# Tuning a nanobody against a Bowmanella carrier domain

The target is a carrier domain-containing protein from Bowmanella, and the sequence here may be just one domain of it.

Target sequence: MDIQTKLTELLSNVLSRPATDFNADTRLLGEMPDFDSMALMLLLTEVSQSFSLEVQDAGFDSETFYSVATLTDFIKKAKANA

Starting nanobody: QVQLVESGGGLVQPGGSLRLSCAASRSIDGGYTVGWYRQAPGKERESVASHNSRGRTRYADSVKGRFTISRDNAKNTVYLQMNSLKPEDTAVYYCTTFNIDTMELSWGQGTQVTVSS

Co-folded model of the target and the binder:
């Protein structure tokens, strides 16, 4: 399962939305009302576990969460550096 | 960065109660989402409860009706009241805070809860 597909499943679970709501261009932080601080805290934990990453060490900011694509790129870079 | 120290863990019999506390090193008023996670041996860490700055809460299905998250912003403390404890609640419990305005995610060191006869 590729990174974006796996991320989409995590987003679906965290937000209780169908996976079909998400594609690479889907905007997240600042556009999706239910993508709030609670959702983001849960998502960071799920990403850390699902990709075996220490996301605090990889360095995220608000730009990381603009879209599914930007978050996918963050995960790809964090995995490559791990 | 907020430092978090959990306390209140211990050994308790099935059906018993514990109250966990998490002391924050500075104010968690004004934008902090707080939460409790747990990790049992050989399992992934799971969200147990969370509480956003507006008072909205979320609970894992396995703890609904038994656990209550709360916070006292004046004391910079987060609580987890755990009632009707079961052996499957045995885990290390971690306090966490997240501030979306600063992207600050913080974790405590954990406190052990053991539910056994």
């Amino acid at each position: 399962m590729d990174i974006q597909t796996k991320l989409t499943e995590l987003l679906s679970n965290v937000l209780s939305r169908p996976a079909t709501d998400f594609n690479a261009d889907t905007r997240l932080l600042g556009e999706m009302p239910d993508f709030d601080s609670m959702a983001l805290m849960l998502l960071l934990t799920e990403v850390s576990q699902s990709f075996s990453l220490e996301v605090q060490d990889a360095g995220f900011d608000s730009e990381t969460f603009y879209s599914v694509a930007t978050l996918t790129d963050f995960i790809k870079k964090a995995k490559a550096n791990a | 960065q907020v430092q978090l120290v959990e306390s209140g863990g211990g050994l308790v019999q099935p059906g018993g109660s514990l109250r966990l506390s998490c002391a924050a090193s500075r104010s968690i008023d004004g934008g902090y989402t707080v939460g409790w996670y747990r990790q049992a041996p050989g399992k992934e860490r799971e969200s147990v409860a969370s509480h956003n700055s507006r008072g909205r809460t979320r609970y894992a299905d396995s703890v609904k009706g038994r656990f209550t998250i709360s916070r006292d912003n004046a004391k910079n403390t987060v609580y987890l009241q755990m009632n009707s404890l079961k052996p499957e609640d045995t885990a290390v419990y971690y306090c966490t805070t997240f501030n979306i305005d600063t992207m600050e995610l913080s974790w405590g060191q954990g406190t052990q809860v053991t539910v056994s006869s």

The site is mostly helical. On the target, M38, L40, M41, L42 and L44 form a greasy surface, with polar D36 and S37 at one end and T45, Q49 and Q56 nearby. The 117-residue nanobody meets it with all three CDR loops and some framework. Numbering is sequential along each chain, with no antibody scheme.

Every structure and binding verdict here comes from computation, not measurement. Each mutant changes the nanobody and is compared with the parent, the best design so far.

## 1. S50W and L105Y

Q: In CDR2, S50 touches target M38. In CDR3, L105 lies against target L44 and Q56, its backbone hydrogen-bonding to Q56. Assume S50W and L105Y are introduced. Is binding predicted to drop?

A: Yes, it's predicted to drop. W50 moves to target M41 and L42, while Y105 gains target V55, F60 and a hydrogen bond to T45 but loses Q56. Nanobody T33, T96 and F98 each lose a contact, suggesting that the added bulk displaces neighbors.

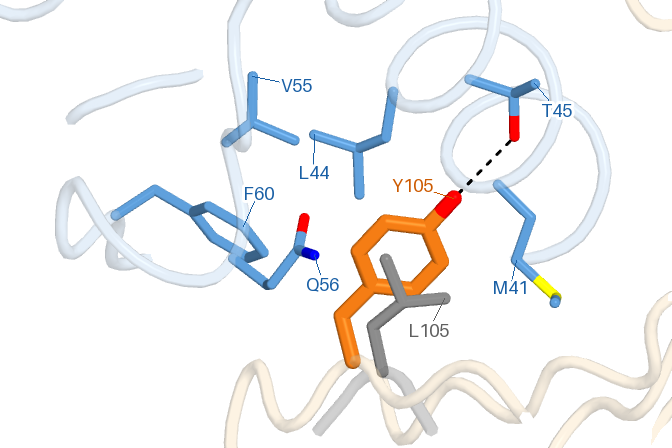
L105Y, with the old side chain gray, the new one orange, and target residues including L44, T45 and Q56 blue. Dashes in these pictures mark polar contacts in a single prediction; the text follows the consensus of the predictions, so the two can differ.

## 2. G35P and L105G

Q: G35, in CDR1, grazes target M41, and L105 meets target L44 and Q56. Would G35P with L105G be expected to raise or lower binding?

A: Lower it, most likely by a lot. No reliable bound structure emerges. Proline may distort the strand, and glycine removes a hydrophobic side chain, so either could be responsible.

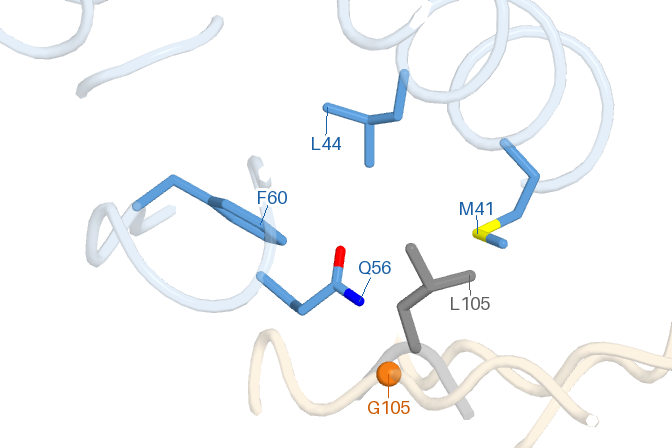
L105G beside target M41, L44, Q56 and F60.

## 3. T33A and S53D

Q: T33, in CDR1, hydrogen-bonds to target S37 and touches M38 and M41. S53, in CDR2, has no lasting contact. Do T33A and S53D hurt predicted binding?

A: No, they help, and this mutant becomes the parent. A33 fits against all three target residues, while D53 hydrogen-bonds to S37. Nanobody N52 gains a hydrogen bond to target D36, and nanobody R58 one to the backbone of target N13. A smaller residue at 33 may let CDR2 settle in, though the mutations' effects can't be separated.

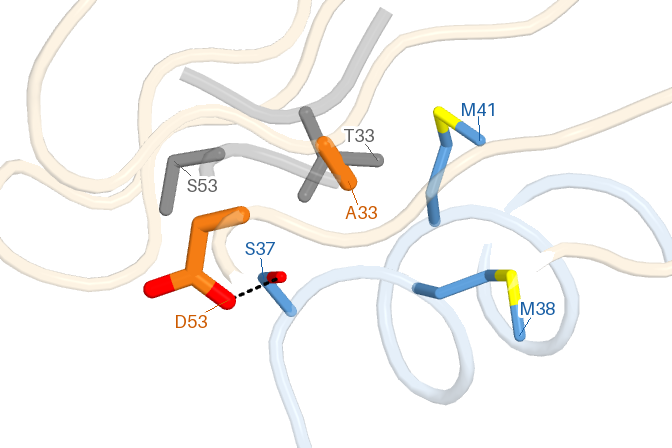
T33A and S53D with target S37, M38 and M41.

## 4. D53Y and F98I

Q: D53 hydrogen-bonds to target S37, and F98, in CDR3, spans target S37, L40, M41, L44 and F60. In what direction, if any, would D53Y and F98I move predicted binding?

A: Downward. Y53 finds no stable partner, and I98 falls short of target L44 and F60. Both the lost hydrogen bonds and the shorter reach plausibly contribute.

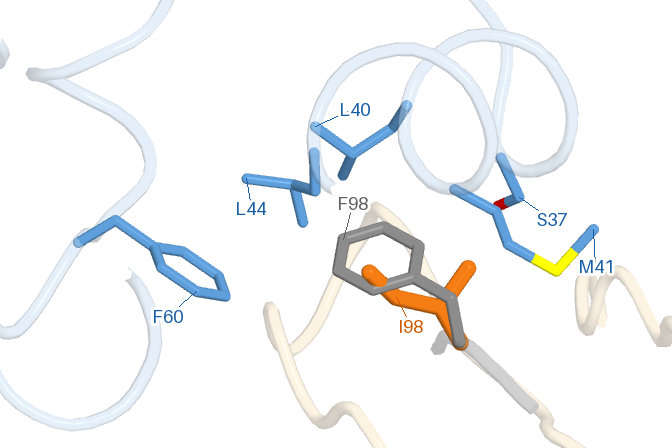
F98I with target S37, L40, M41, L44 and F60.

## 5. R56F and L105F

Q: R56, in CDR2, forms a salt bridge with target D36 and touches M38. L105 rests on target L44 and Q56. Could you tell me whether R56F with L105F improves predicted affinity?

A: No, predicted affinity drops. F56 keeps target M38 but cannot pair with the charge on D36. F105, like tyrosine earlier, trades target Q56 for V55 and F60. Nanobody N52 and D53 also lose hydrogen bonds, so the added grease seems a poor exchange.

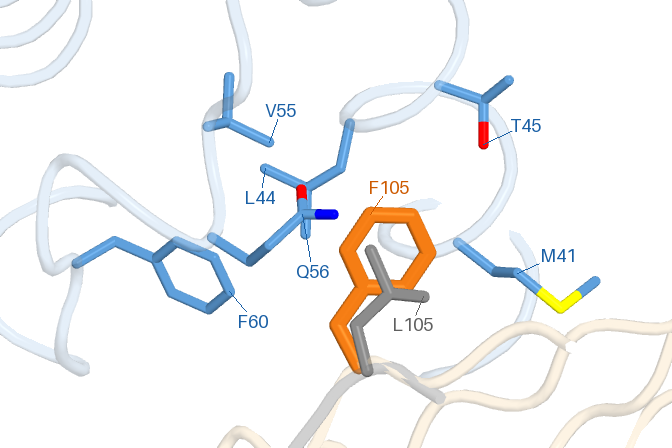
L105F among target L44, V55, Q56 and F60.

## 6. N52M and T57L

Q: In CDR2, N52 hydrogen-bonds to target D36 and touches M38, which T57 only brushes. Assume N52M and T57L go in. Is binding predicted to drop?

A: No, it's predicted to stay about level, and the parent is kept. M52 lies across target D36, S37 and M38, while L57 makes no lasting contact. Nanobody D53 and R58 lose hydrogen bonds, perhaps offset by new ones from the backbone of nanobody G31 and I100 to target S37.

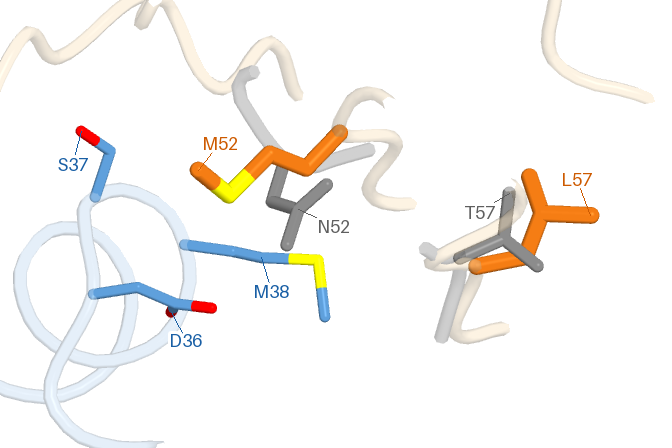
N52M and T57L near target D36, S37 and M38.

## 7. V34I and G35T

Q: V34 and G35, in CDR1, both only skim target M41. Would V34I with G35T be expected to raise or lower binding?

A: Lower it, most likely. I34 remains marginal, while T35 presses on target M41. Nanobody A33 loses M41, and D53 loses a hydrogen bond to target S37, hinting that a side chain at 35 nudges the partners out of register.

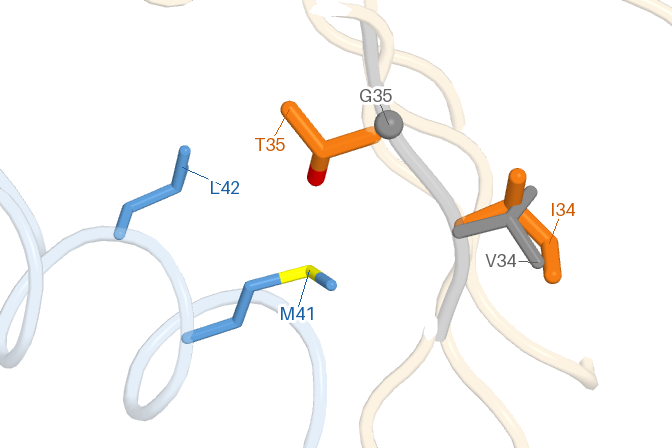
G35T and V34I beside target M41 and L42.

## 8. A33L and R58F

Q: A33 nestles against target S37, M38 and M41. R58, in CDR2, hydrogen-bonds to the backbone of target N13 and V14 and touches V14, M38 and L42. Do A33L and R58F hurt predicted binding?

A: Yes, badly, and the complex can't be modelled with confidence. Leucine may be too large for position 33, and phenylalanine cannot supply arginine's hydrogen bonds.

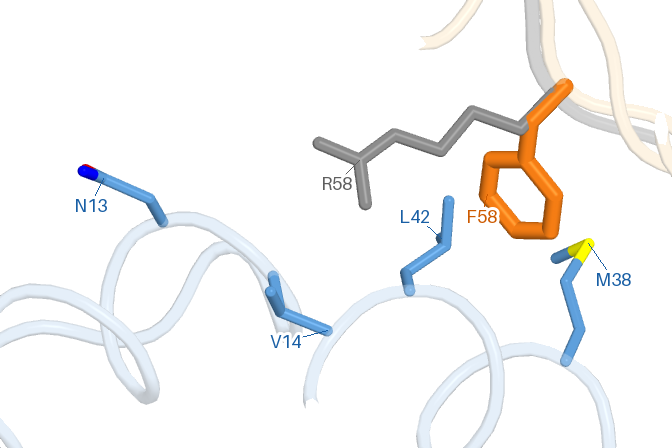
R58F laid onto the parent's pose, with target N13, V14, M38 and L42.

## 9. G35P and S50N

Q: G35 sits at the edge of target M41, and S50 touches target M38. Which way, if any, would G35P and S50N move predicted binding?

A: Sharply downward, with no dependable pose to inspect. Both mutants carrying G35P fare this way, which casts suspicion on proline without clearing S50N.

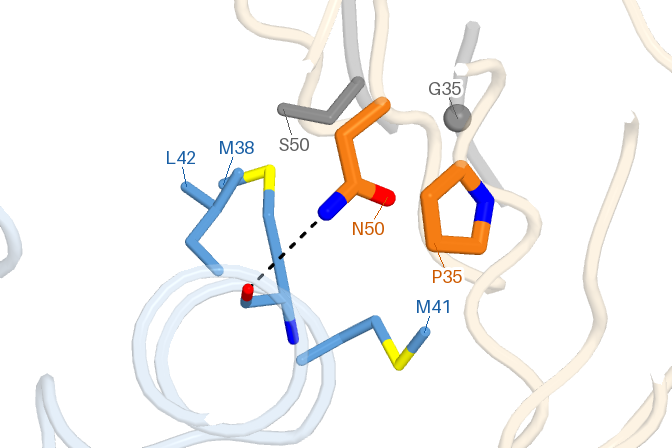
S50N and G35P near target M38, M41 and L42.

## 10. G31I and A33L

Q: G31, in CDR1, grazes target S37, while A33 contacts target S37, M38 and M41. Can you say whether G31I with A33L improves predicted affinity?

A: No, predicted affinity falls steeply, and the binding mode is uncertain. A33L again appears in a large loss, consistent with crowding, although replacing glycine could also strain the loop.

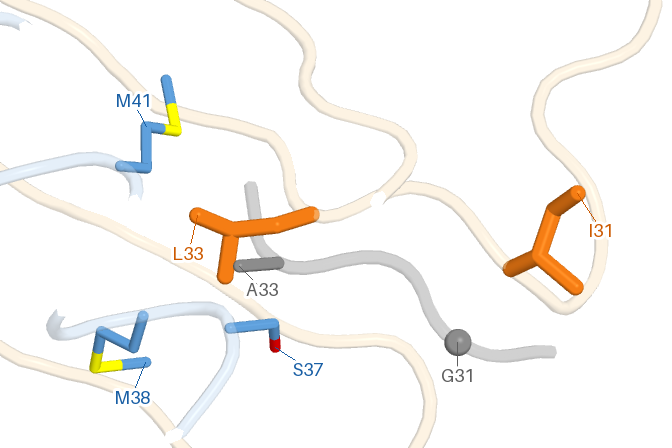
A33L and G31I with target S37, M38 and M41.

## 11. Y32I and D101N

Q: Y32, in CDR1, just brushes target S37, and D101, in CDR3, has no regular partner. Assume Y32I and D101N are made. Is binding predicted to drop?

A: No, it's predicted to rise, and this becomes the parent. I32 stays marginal and N101 stays free, so contacts don't explain the gain. Loop shape, or one less negative charge facing an acidic target, might.

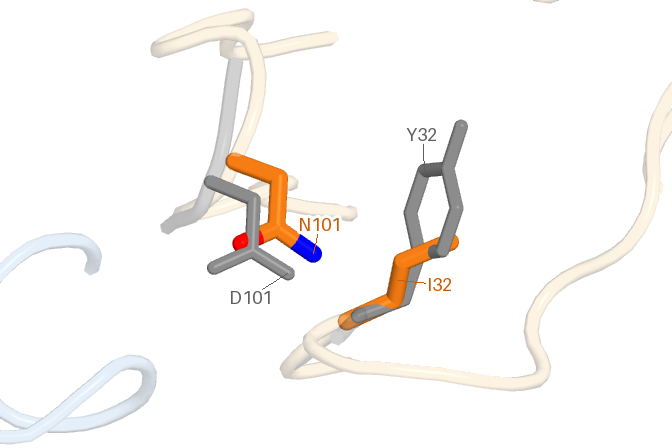
Y32I and D101N, with no target residue close enough to draw.

## 12. D53S and R58K

Q: D53 hydrogen-bonds to target S37. R58 bonds to the backbone of target N13 and V14 and touches V14 and M38. Would D53S with R58K be expected to raise or lower binding?

A: Lower it, most likely. S53 hardly reaches target S37, and K58 retains only the bond to target V14. Lysine preserves the charge but probably can't match arginine's broad, hydrogen-bonding tip.

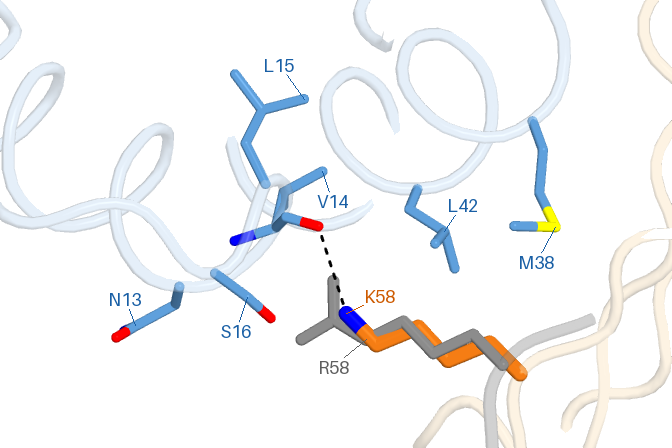
R58K with target N13, V14, M38 and L42.

## 13. T97N and L105F

Q: In CDR3, T97 skims target M41, and L105 now contributes a backbone hydrogen bond to target Q56. Do T97N and L105F hurt predicted binding?

A: Yes, considerably. N97 remains peripheral, while F105 meets target L44, T45 and V55 and loses the Q56 bond. A ring here again seems to pull CDR3 off Q56, and T97N may also unsettle the loop's base.

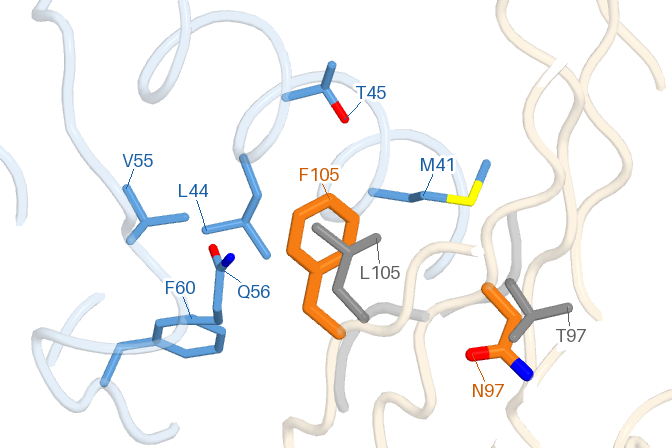
L105F and T97N near target M41, L44, T45, V55 and Q56.

## 14. G35D and L105A

Q: G35 lies just off target M41, and L105's backbone bonds to target Q56. In what direction, if any, would G35D and L105A shift predicted binding?

A: Far downward, leaving no trustworthy pose. Aspartate would put a charge beside a greasy methionine, a likely penalty, and trimming L105 may add to it.

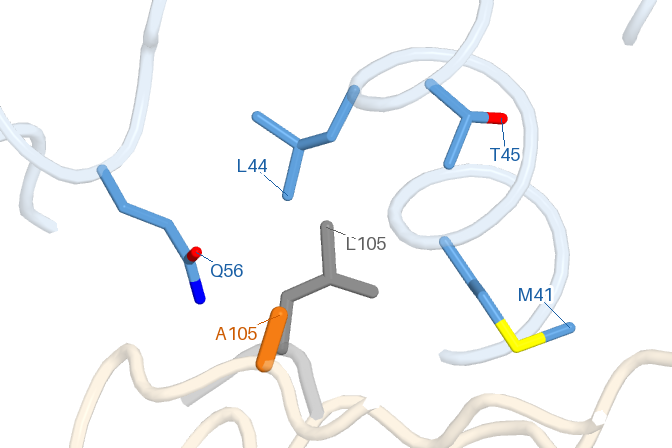
L105A laid onto the parent's pose, with target M41, L44, T45 and Q56.

## 15. F98Y and I100R

Q: F98 covers target S37, L40, M41, L44 and F60. I100, also in CDR3, touches target D36, S37 and L40. Could you tell me whether F98Y with I100R improves predicted affinity?

A: No, predicted affinity drops. Y98 keeps the hydrophobic contacts but loses target S37. R100 touches only S37 and makes no salt bridge with target D36, so it apparently gives up L40 for nothing.

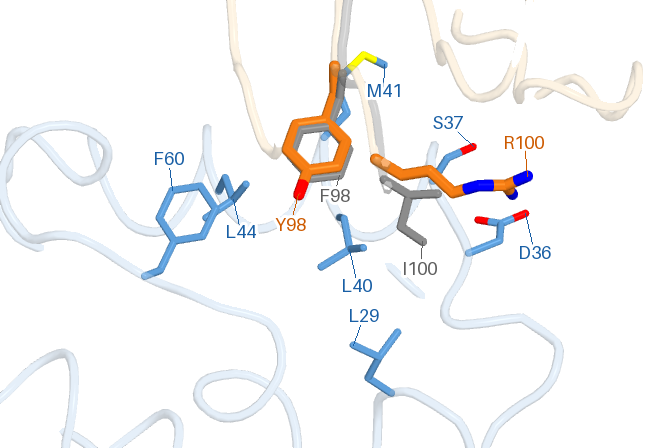
F98Y and I100R with target D36, S37, L40, M41, L44 and F60.

## 16. R58I and I100T

Q: R58 holds the backbone of target N13 and V14 and touches M38, while I100 meets target D36, S37 and L40. Assume R58I and I100T are introduced. Is binding predicted to drop?

A: Yes, it's predicted to drop steeply. I58 keeps only target M38, and T100 only target S37. Both shorter side chains lose reach, probably loosening separate parts of the interface at once.

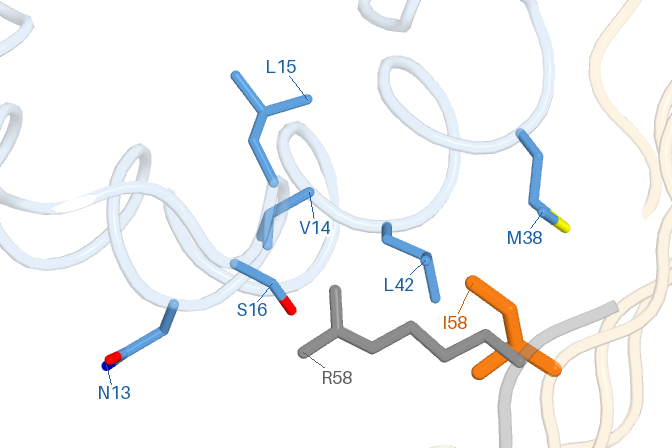
R58I near target N13, V14, M38 and L42.

## 17. N52D and I100L

Q: N52 hydrogen-bonds to target D36 and touches M38, and I100 rests against target D36, S37 and L40. Would N52D with I100L be expected to raise or lower binding?

A: Lower it, most likely. D52 puts a negative charge next to target D36, inviting repulsion. L100 keeps only target S37, suggesting that isoleucine's shape matters as well as its greasiness.

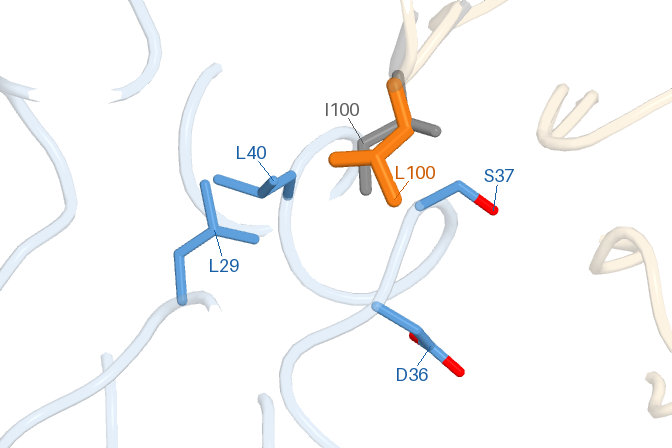
I100L with target L29, D36, S37 and L40.

## 18. G35R and R56Y

Q: G35 grazes target M41, and R56 pairs with target D36 and touches M38. Do G35R and R56Y hurt predicted binding?

A: Yes, severely, and no convincing complex forms in the model. Arginine probably has no room at 35, and tyrosine cannot make the salt bridge.

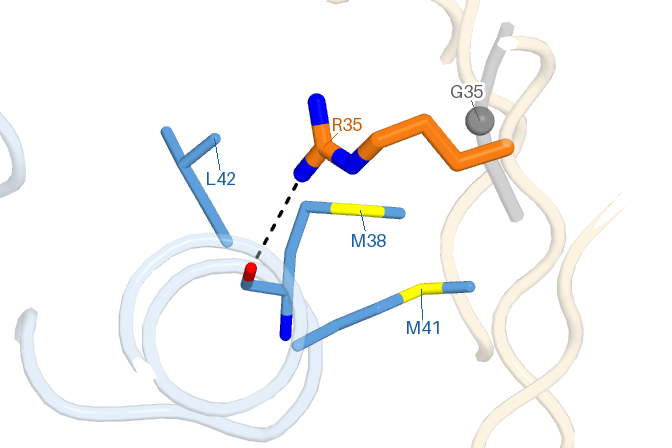
G35R beside target M38, M41 and L42.

## 19. R54D and T96L

Q: R54, in CDR2, has no lasting target contact, and T96, in CDR3, touches target M41. Which way, if any, would R54D and T96L move predicted binding?

A: Upward, making this the parent. D54 stays unengaged, while L96 offers target M41 a greasier partner. Nanobody Y37 loses its hydrogen bond to target T45 but gains contact with L42, and nanobody N52 bonds to the backbone of target M38. Leucine is the tempting explanation, but it isn't tested alone.

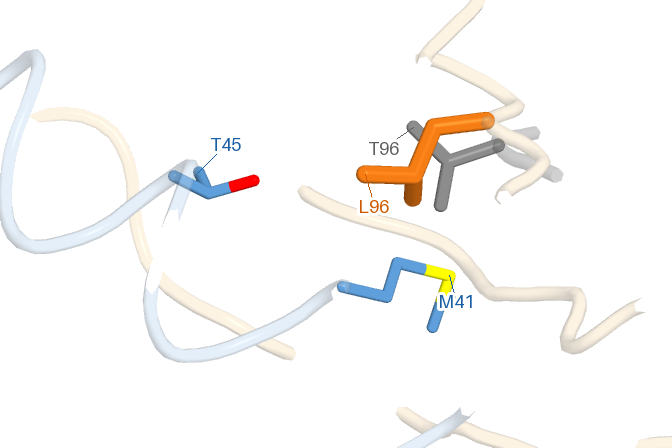
T96L with target M41 and T45.

## What this target wants

The best design is mutant 19, which carries Y32I, T33A, S53D, R54D, T96L and D101N. It is predicted to bind far better than the start, with a confidently modelled interface.

Final nanobody: QVQLVESGGGLVQPGGSLRLSCAASRSIDGGIAVGWYRQAPGKERESVASHNDDGRTRYADSVKGRFTISRDNAKNTVYLQMNSLKPEDTAVYYCLTFNINTMELSWGQGTQVTVSS

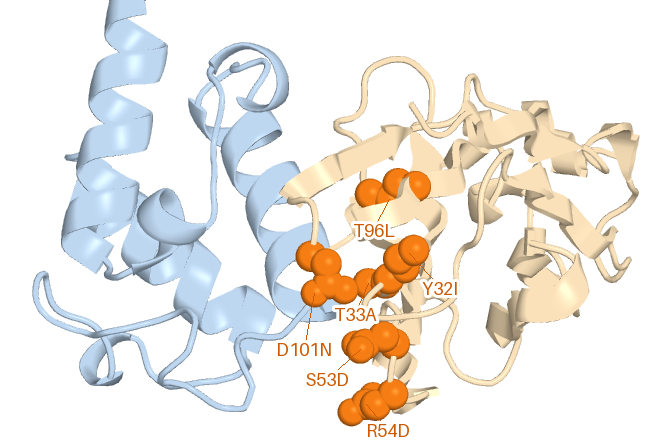
The final complex, with the target pale blue, the nanobody pale orange, and side chains that differ from the start as orange spheres.

The predictions favor a hydrophobic center with polar edges. Mutations are always paired here, so preferences at single positions are inferences.

At the center, nanobody A33, G35 and S50 seem best kept small beside target M38 and M41. CDR3 supplies the grease: L96 on target M41, aromatic F98 across L40, M41, L44 and F60, branched I100 against L40, and the untested M103 near F60 and F65. Nanobody L105 keeps a backbone bond to target Q56, and mutants with larger or smaller residues there all fare worse.

At the edges, the models favor nanobody D53 bonding to target S37, R56 pairing with target D36, and R58 reaching the backbone of target N13 and V14. Nanobody position 52 suits a neutral residue, asparagine or possibly methionine. Framework Y37 and R45, also untested, hydrogen-bond to target E46 and Q49 respectively.

The changes to avoid, by these predictions, are leucine at nanobody position 33, a side chain at 35, an acid at 52, a ring at 105, and the loss of either arginine at 56 or 58.